The target is a DUF1877 domain-containing protein from Actinomycetes: MGVFHDYFRAPDAATAIAWAVGPGGDWREPSDTGLDDHGADWFEAKGLDVHLVVGQLVAFAEGVPFQVRRGEGPRLVWPDQEAWPYGEERPGQESPWESGLLVETMPEQWVATLAAVTDDHVPMLAAQWMEIPEVTFTDFTDAKSAVEQFRALARRTQAHGHNVFVRTIV

The starting binder is a nanobody, numbered sequentially along its chain: QVQLQESGGGLVQPGGSLRLSCAASGSTLLIIPMGWYRQAPGKQRELVAAIRLSLSTKYADSVKGRFTISRDNAKNTVYLQMNSLKPEDTAVYYCTAQLSSSKQTYWGQGTQVTVSS

Folding the sequences together gives this model.
Amino acid sequence: MGVFHDYFRAPDAATAIAWAVGPGGDWREPSDTGLDDHGADWFEAKGLDVHLVVGQLVAFAEGVPFQVRRGEGPRLVWPDQEAWPYGEERPGQESPWESGLLVETMPEQWVATLAAVTDDHVPMLAAQWMEIPEVTFTDFTDAKSAVEQFRALARRTQAHGHNVFVRTIV
Amino acid sequence: QVQLQESGGGLVQPGGSLRLSCAASGSTLLIIPMGWYRQAPGKQRELVAAIRLSLSTKYADSVKGRFTISRDNAKNTVYLQMNSLKPEDTAVYYCTAQLSSSKQTYWGQGTQVTVSS
Repeated sequence: MGVFHDYFRAPDAATAIAWAVGPGGDWREPSDTGLDDHGADWFEAKGLDVHLVVGQLVAFAEGVPFQVRRGEGPRLVWPDQEAWPYGEERPGQESPWESGLLVETMPEQWVATLAAVTDDHVPMLAAQWMEIPEVTFTDFTDAKSAVEQFRALARRTQAHGHNVFVRTIV
Repeated sequence: QVQLQESGGGLVQPGGSLRLSCAASGSTLLIIPMGWYRQAPGKQRELVAAIRLSLSTKYADSVKGRFTISRDNAKNTVYLQMNSLKPEDTAVYYCTAQLSSSKQTYWGQGTQVTVSS
């Protein structure tokens, strides 16, 4: 079972948590519903980690070198960090940190960068992006389609005054 | 996977100050707590200070008011400002990190702090 990344737009963090995890962040009250039942605008992007993989796409689109954690990057939305004990202890089995779920939000600047990608720029970005060691695209068409998916989501996000969120499922 | 690069240890006189740094590299994994432990010769390792991604902190009673932990999340770097140092602070100081997806605690190699006249 691989790691799954579900990218979606939502008006705020509370809504994103309710859609991606459950009402009030209650991951122990499972929903048959997921993102589809809430009518979320989302797509699954297996292997496209928000920090490294999407971060490099954004850096390519901006024409700058990529650095991990350079400036504002994706931010943790859920679980609550106060549920992680200090010291050598790990969260207990009943903790949301053992749920296998993580929700983060993409910075607005990244959304703006992705939304601004022109049709003429898409093929070059796809070619650059498929060269990175952190991801394996099937082929150029697959990489190009992924660039277009992120751009389209980013444009719809801006049109609705939303933010982009990612749910990681381990 | 994660490498912890420590710096800032050394020899200092009682009442002096040192600033320890520890940078985490080698993974994009979300690091929730980072912290500092210390171990003096013949003593058990003890937690000195810890800080979460949220910047909430915890200190050992013996260092409260003298030591300050801080964190730069953009650099995945934790700092320990040590003021009003005493001979009993002499120890090897270890940086630690725990990742959201890893079952283990990562440890630095340790940096020696010696407080002596």

All structures and binding outcomes here are predicted rather than measured.

## Variant 1: Gln98Phe

Taken alone, Gln98Phe is predicted to make the nanobody bind less tightly than the starting design. In the binder's CDR3, Gln98 rests against target Trp84 and hydrogen-bonds to it and to the target backbone at Glu88 and Glu89. A phenylalanine ring cannot make these bonds, which may explain why no reliable complex emerges. The starting design remains the current lead.

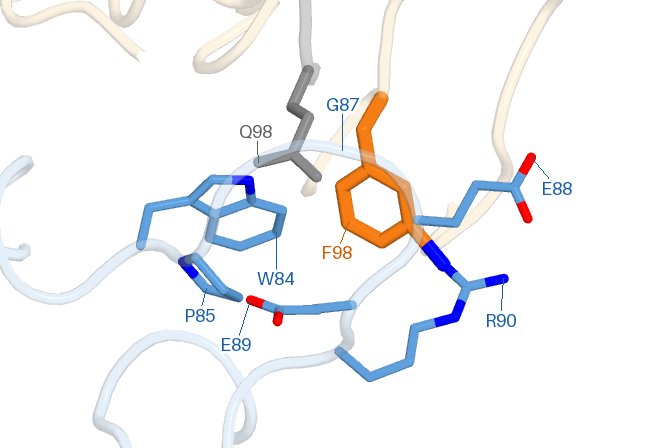
Gln98Phe near target Trp84, Glu88 and Glu89, with the old side chain gray, the new one orange and target residues blue. Here and below, any dashes link polar atoms that lie close in one sampled model; the text follows the consensus of the predictions, so the two can differ.

## Variant 2: Leu53Glu

For the Leu53Glu variant, predicted affinity rises relative to the current lead. In CDR2, Leu53 lies against target Gln81 and bonds to it through the backbone. Glutamate instead offers a side-chain hydrogen bond, plausibly a better match for this polar amide. Binder Leu29 and Leu30 also gain contact with target Leu52 and Trp97, respectively. The mutation is carried forward.

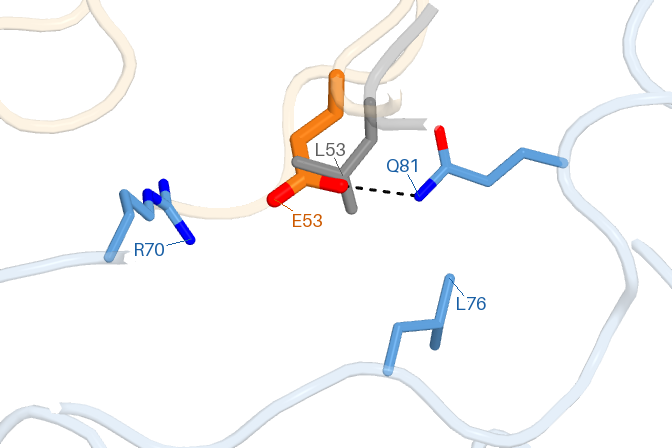
Leu53Glu with target Arg70, Leu76 and Gln81.

## Variant 3: Lys58Arg

The Lys58Arg variant, modelled with the target, is seemingly a weaker binder than the current lead. Lys58, in CDR2, lies against the ring of target Tyr86. Arginine keeps the charge, but its broader tip may fit less well. The variant cannot be placed with confidence and is dropped.

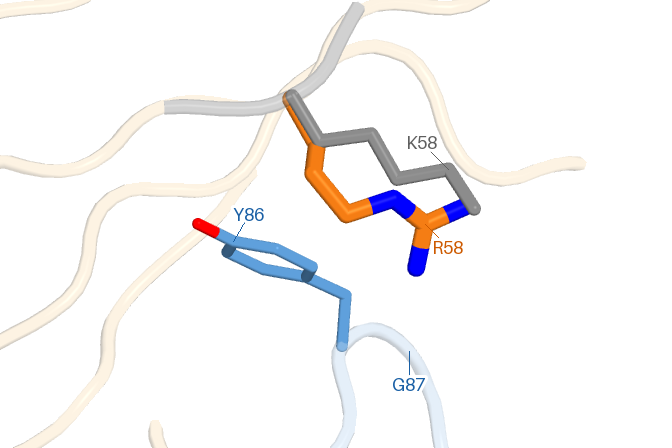
Lys58Arg overlaid on the earlier design's pose, beside target Tyr86 and Gly87.

## Variant 4: Lys103Asp

Relative to the current lead, Lys103Asp is predicted to strongly disfavor complex formation. This CDR3 lysine only grazes target Arg90 in the lead, although it forms a salt bridge with target Glu98 in the starting design. That acid might repel an aspartate, but there is no dependable structure to check this against. Lysine stays.

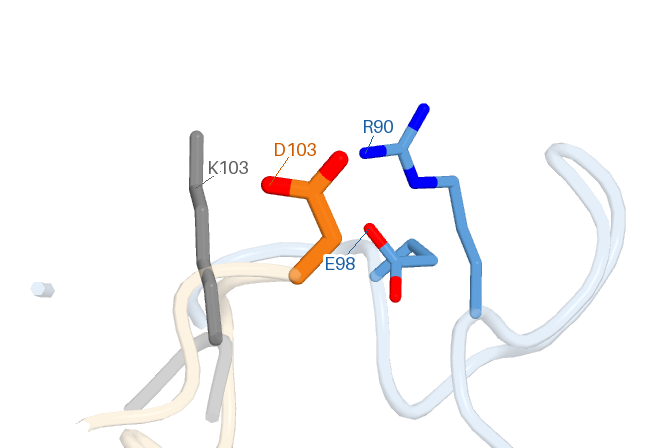
Lys103Asp with target Arg90 and Glu98.

## Variant 5: Ser100Asp

On its own, Ser100Asp is expected to make binding much looser than in the current lead. Ser100, in CDR3, nestles against target Trp84 and Trp97. Stripping water from a carboxylate beside these rings is probably costly, though the variant's binding geometry is uncertain. Serine is retained.

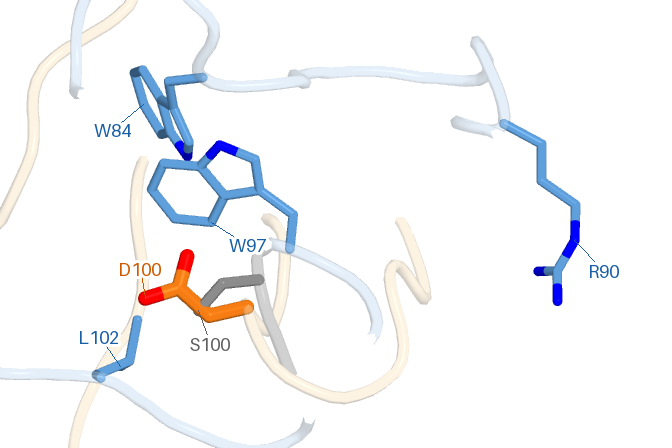
Ser100Asp with target Trp84, Arg90, Trp97 and Leu102.

## Variant 6: Ser56Asp/Ser100Arg/Lys103Arg

For Ser56Asp/Ser100Arg/Lys103Arg, computed affinity falls far below that of the current lead. Binder Ser56, in CDR2, hydrogen-bonds to target Glu82 and Tyr86, so aspartate would bring two acids together. In CDR3, Arg100 could crowd the target tryptophans, while Arg103 preserves the charge at a marginal contact. No trustworthy complex results and no single mutation can be blamed. All three are discarded.

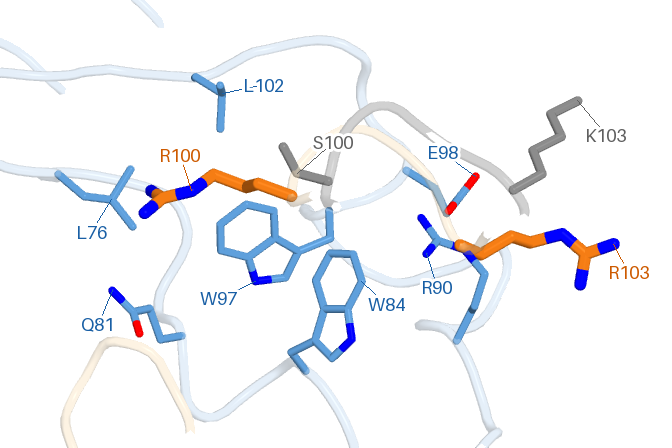
Ser100Arg/Lys103Arg overlaid on the earlier design's pose, near target Trp84, Arg90, Trp97 and Glu98.

## Variant 7: Ile32Pro

Modelled in complex, the Ile32Pro variant appears a much weaker binder than the current lead. Ile32, in CDR1, supplies a branched hydrophobic surface to target Trp84 and Trp97. Proline has less reach and restricts the backbone, so it may spoil both packing and loop shape. The variant finds no convincing placement and is set aside.

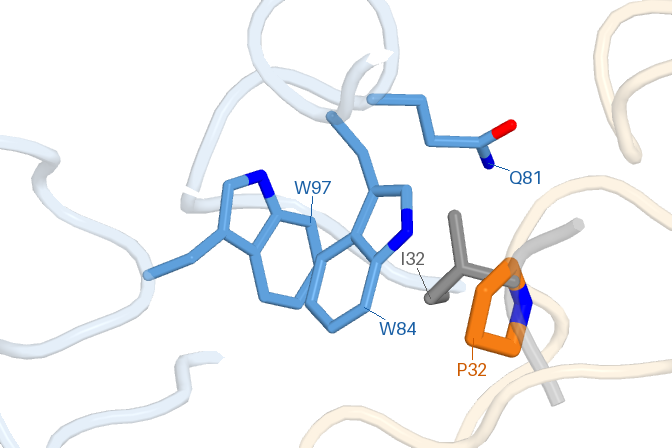
Ile32Pro with target Gln81, Trp84 and Trp97.

## Variant 8: Ser56Leu

Compared with the current lead, Ser56Leu seems to disfavor complex formation in the prediction. Leucine lacks the hydroxyl that links this CDR2 position to target Glu82 and Tyr86. Nonpolar bulk probably suits that polar spot poorly, although the new contacts cannot be reliably assigned. Serine stays.

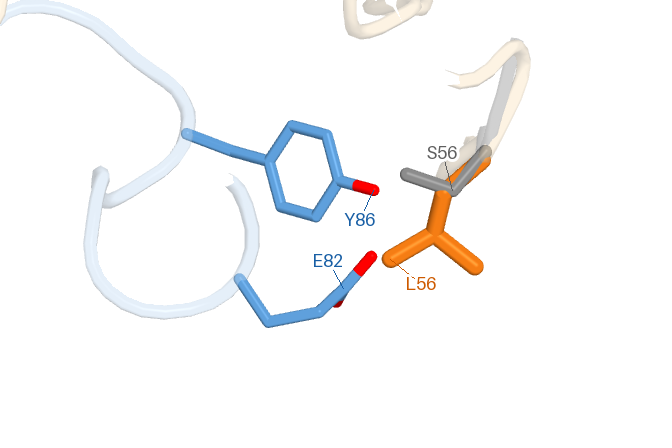
Ser56Leu overlaid on the earlier design's pose, beside target Glu82 and Tyr86.

## Variant 9: Pro33Gln

Taken alone, Pro33Gln is predicted to give far tighter binding than the current lead. Pro33, in CDR1, contacts only target Trp84. Glutamine keeps that contact, reaches target Tyr86 and hydrogen-bonds to the target backbone at Pro85 and Gly87. An amide can both donate and accept hydrogen bonds, which likely suits this loop's exposed peptide groups.

Contacts also shift elsewhere. Binder Thr28, Leu30 and Ile32 pick up target Asp49, Leu76 and Gln81, respectively, while binder Leu29, Leu30 and Ala50 release target Leu52, Trp97 and Tyr86. The current lead now carries Pro33Gln/Leu53Glu.

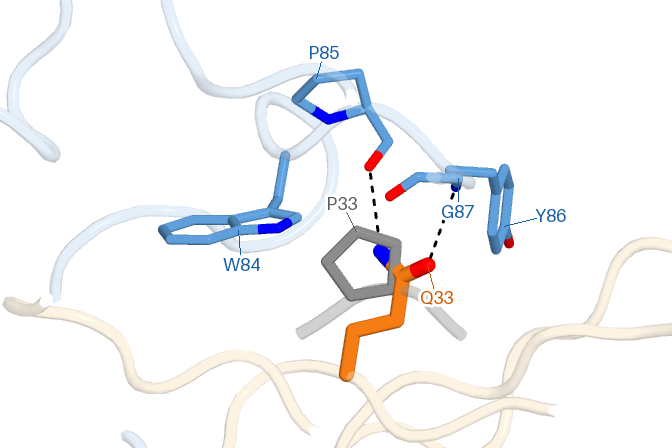
Pro33Gln with target Trp84, Pro85, Tyr86 and Gly87.

## Variant 10: Ser54Ile

For the Ser54Ile variant, expected affinity falls relative to the current lead. Isoleucine preserves this CDR2 position's packing and backbone hydrogen bond with target Gln81, but loses the hydroxyl's bond to it. Binder Glu53 also loses its bond to the backbone of target Leu76. A bond gained between binder Ser56 and target Tyr86 apparently does not compensate, and the mutation is dropped.

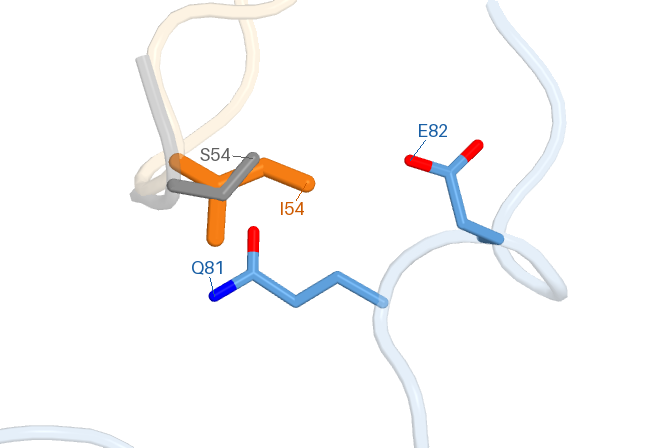
Ser54Ile with target Gln81 and Glu82.

## Variant 11: Thr28Ile/Leu29Phe/Leu99Glu

The Thr28Ile/Leu29Phe/Leu99Glu variant, modelled with the target, is seemingly a stronger binder than the current lead. In CDR1, Ile28 keeps threonine's contact with target Asp49. Binder Leu29 only skims target His51, Thr168 and Val170, whereas the larger Phe29 settles against target Val3, Thr168 and Val170. In CDR3, Glu99 gives up a backbone bond to target Arg90 and just brushes target Trp84. Binder Ser56 also gains a bond to target Tyr86.

Fuller packing by the phenylalanine is an attractive explanation, but no variant isolates it. All three mutations join the lead.

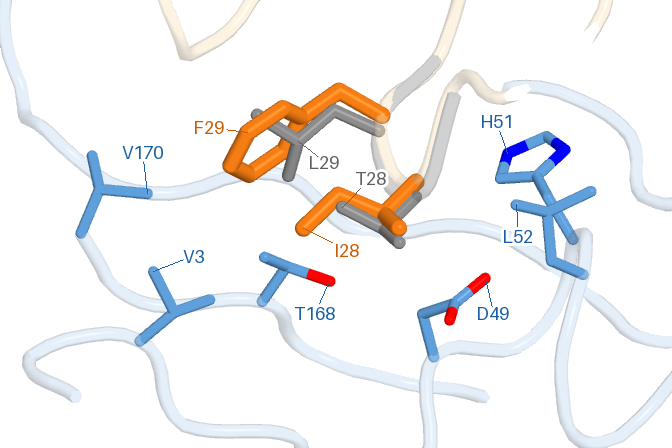
Thr28Ile/Leu29Phe with target Val3, Asp49, His51, Thr168 and Val170.

## Variant 12: Lys58Met

Relative to the current lead, Lys58Met is computed to disfavor complex formation sharply. Methionine still lies against target Tyr86, but neighboring binder Thr57 loses its backbone bond to that tyrosine. Since arginine also fares worse here, neither positive charge nor a long flexible chain seems sufficient alone. Lysine is kept.

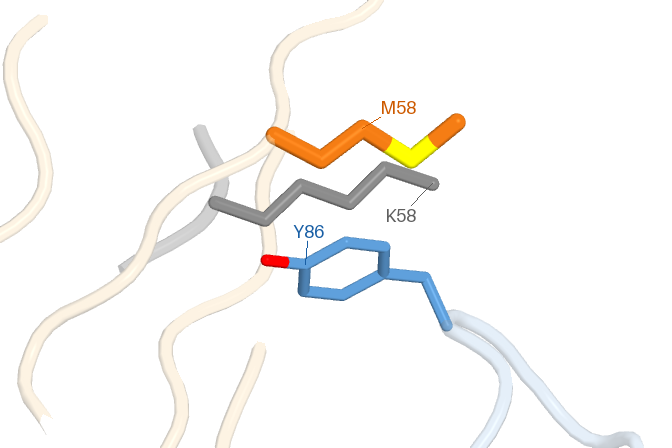
Lys58Met with target Tyr86.

## Variant 13: Glu99Asp

By itself, Glu99Asp is expected to give much looser binding than the current lead. Either acid makes only glancing contact with target Trp84, so local contacts do not explain the result. In CDR2, Glu53 loses its packing and hydrogen bond with target Leu76, and Thr57 its bond to target Tyr86, perhaps reflecting a shift of the whole binder. Glutamate stays.

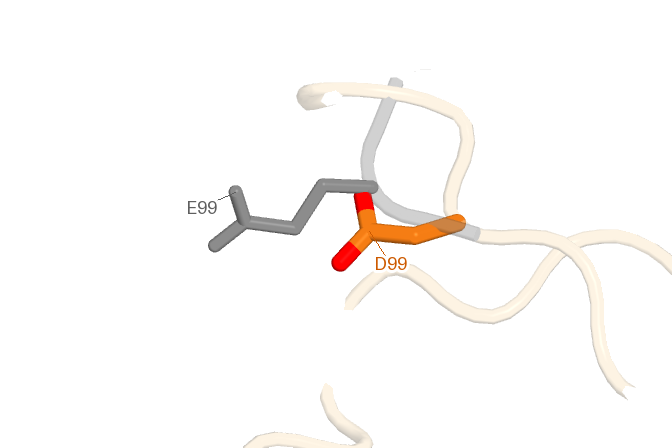
Glu99Asp, with no target residue near enough to draw.

## Variant 14: Gly26Tyr

For the Gly26Tyr variant, predicted affinity stays about level with the current lead. Gly26, in CDR1, scarcely reaches target Leu52, whereas tyrosine lies against target Phe66. Meanwhile binder Phe29, Glu53 and Ser54 lose packing with target Thr168, Leu76 and Gln81, respectively. The gain and losses may cancel, and the mutation is not adopted.

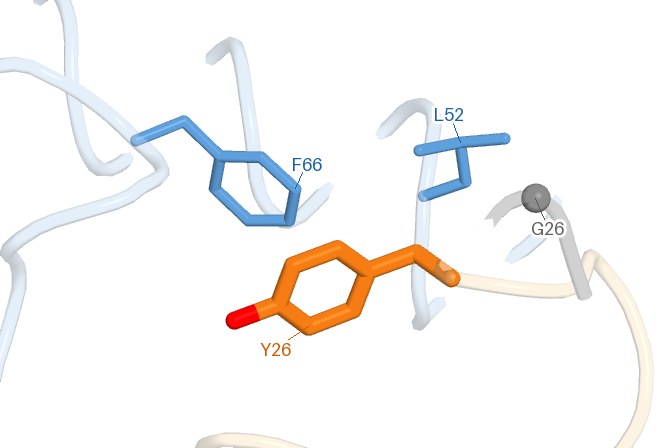
Gly26Tyr with target Leu52 and Phe66.

## Variant 15: Leu30Ser/Ser100Ala/Ser101Lys

As modelled, Leu30Ser/Ser100Ala/Ser101Lys is seemingly a far weaker binder than the current lead. In CDR1, Leu30 covers target Leu76, Trp97 and Leu102, and serine trades this for a hydrogen bond to target Glu104. In CDR3, Ala100 keeps target Trp97 and adds Leu102, while Lys101 retains the contact with target Val170. Elsewhere, binder Phe29 gains target Leu102, binder Glu53 loses packing with target Leu76, and binder Ser56 switches its bond from target Tyr86 to Glu82.

Losing leucine's hydrophobic cover is a plausible cause, but the three effects cannot be separated. None of these mutations is kept.

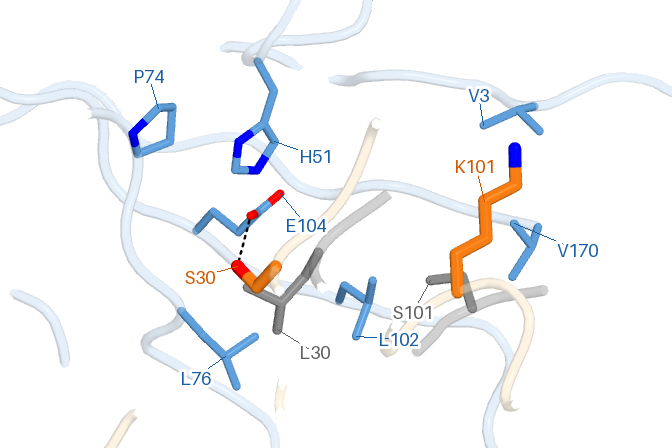
Leu30Ser/Ser101Lys with target Leu76, Leu102, Glu104 and Val170.

## What the predictions favor

The best design overall is variant 11, carrying Thr28Ile/Leu29Phe/Pro33Gln/Leu53Glu/Leu99Glu. Its interface is modelled with confidence, and it is predicted to bind far better than the starting design.

Its sequence is: QVQLQESGGGLVQPGGSLRLSCAASGSIFLIIQMGWYRQAPGKQRELVAAIRESLSTKYADSVKGRFTISRDNAKNTVYLQMNSLKPEDTAVYYCTAQESSSKQTYWGQGTQVTVSS

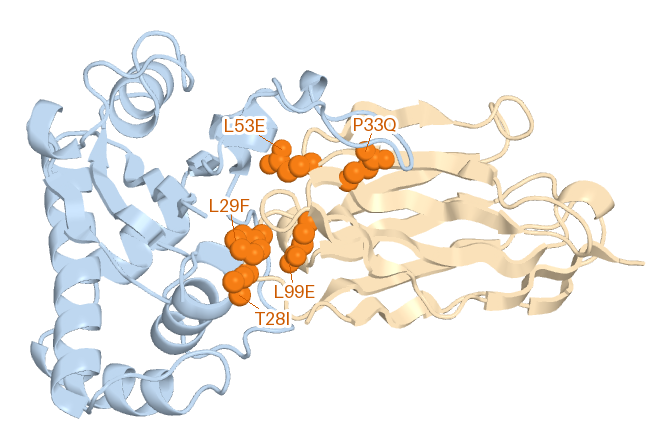
The whole final complex, with the target pale blue, the binder pale orange and side chains that differ from the start as orange spheres.

The predictions favor a binder that grips the target from Gln81 to Glu88 with well-placed polar groups. Binder Gln33, the largest single gain, bonds to the backbone there, as do binder Tyr37, Arg52 and Gln98. Binder Arg45 and Arg52, neither of them varied, form salt bridges with target Glu88 and Glu82. CDR2 does best with small hydroxyl side chains at 54 and 56, lysine at 58 and glutamate at 53, which in the final model bonds to target Gln81 and pairs with target Arg75.

Hydrophobic side chains are favored in CDR1, where Phe29 meets target Val3, Thr168 and Val170, and binder Leu30 and Ile32 together cover target Leu76, Trp84, Trp97 and Leu102. In CDR3, the models prefer glutamate to aspartate at 99, a small neutral serine at 100, and lysine at 103 opposite target Glu98.

The changes to avoid in the binder are nonpolar bulk at 54, 56 or 98, proline at 32, and aspartate at 99, 100 or 103. Even conservative swaps, such as arginine for lysine at 58, can cost predicted affinity.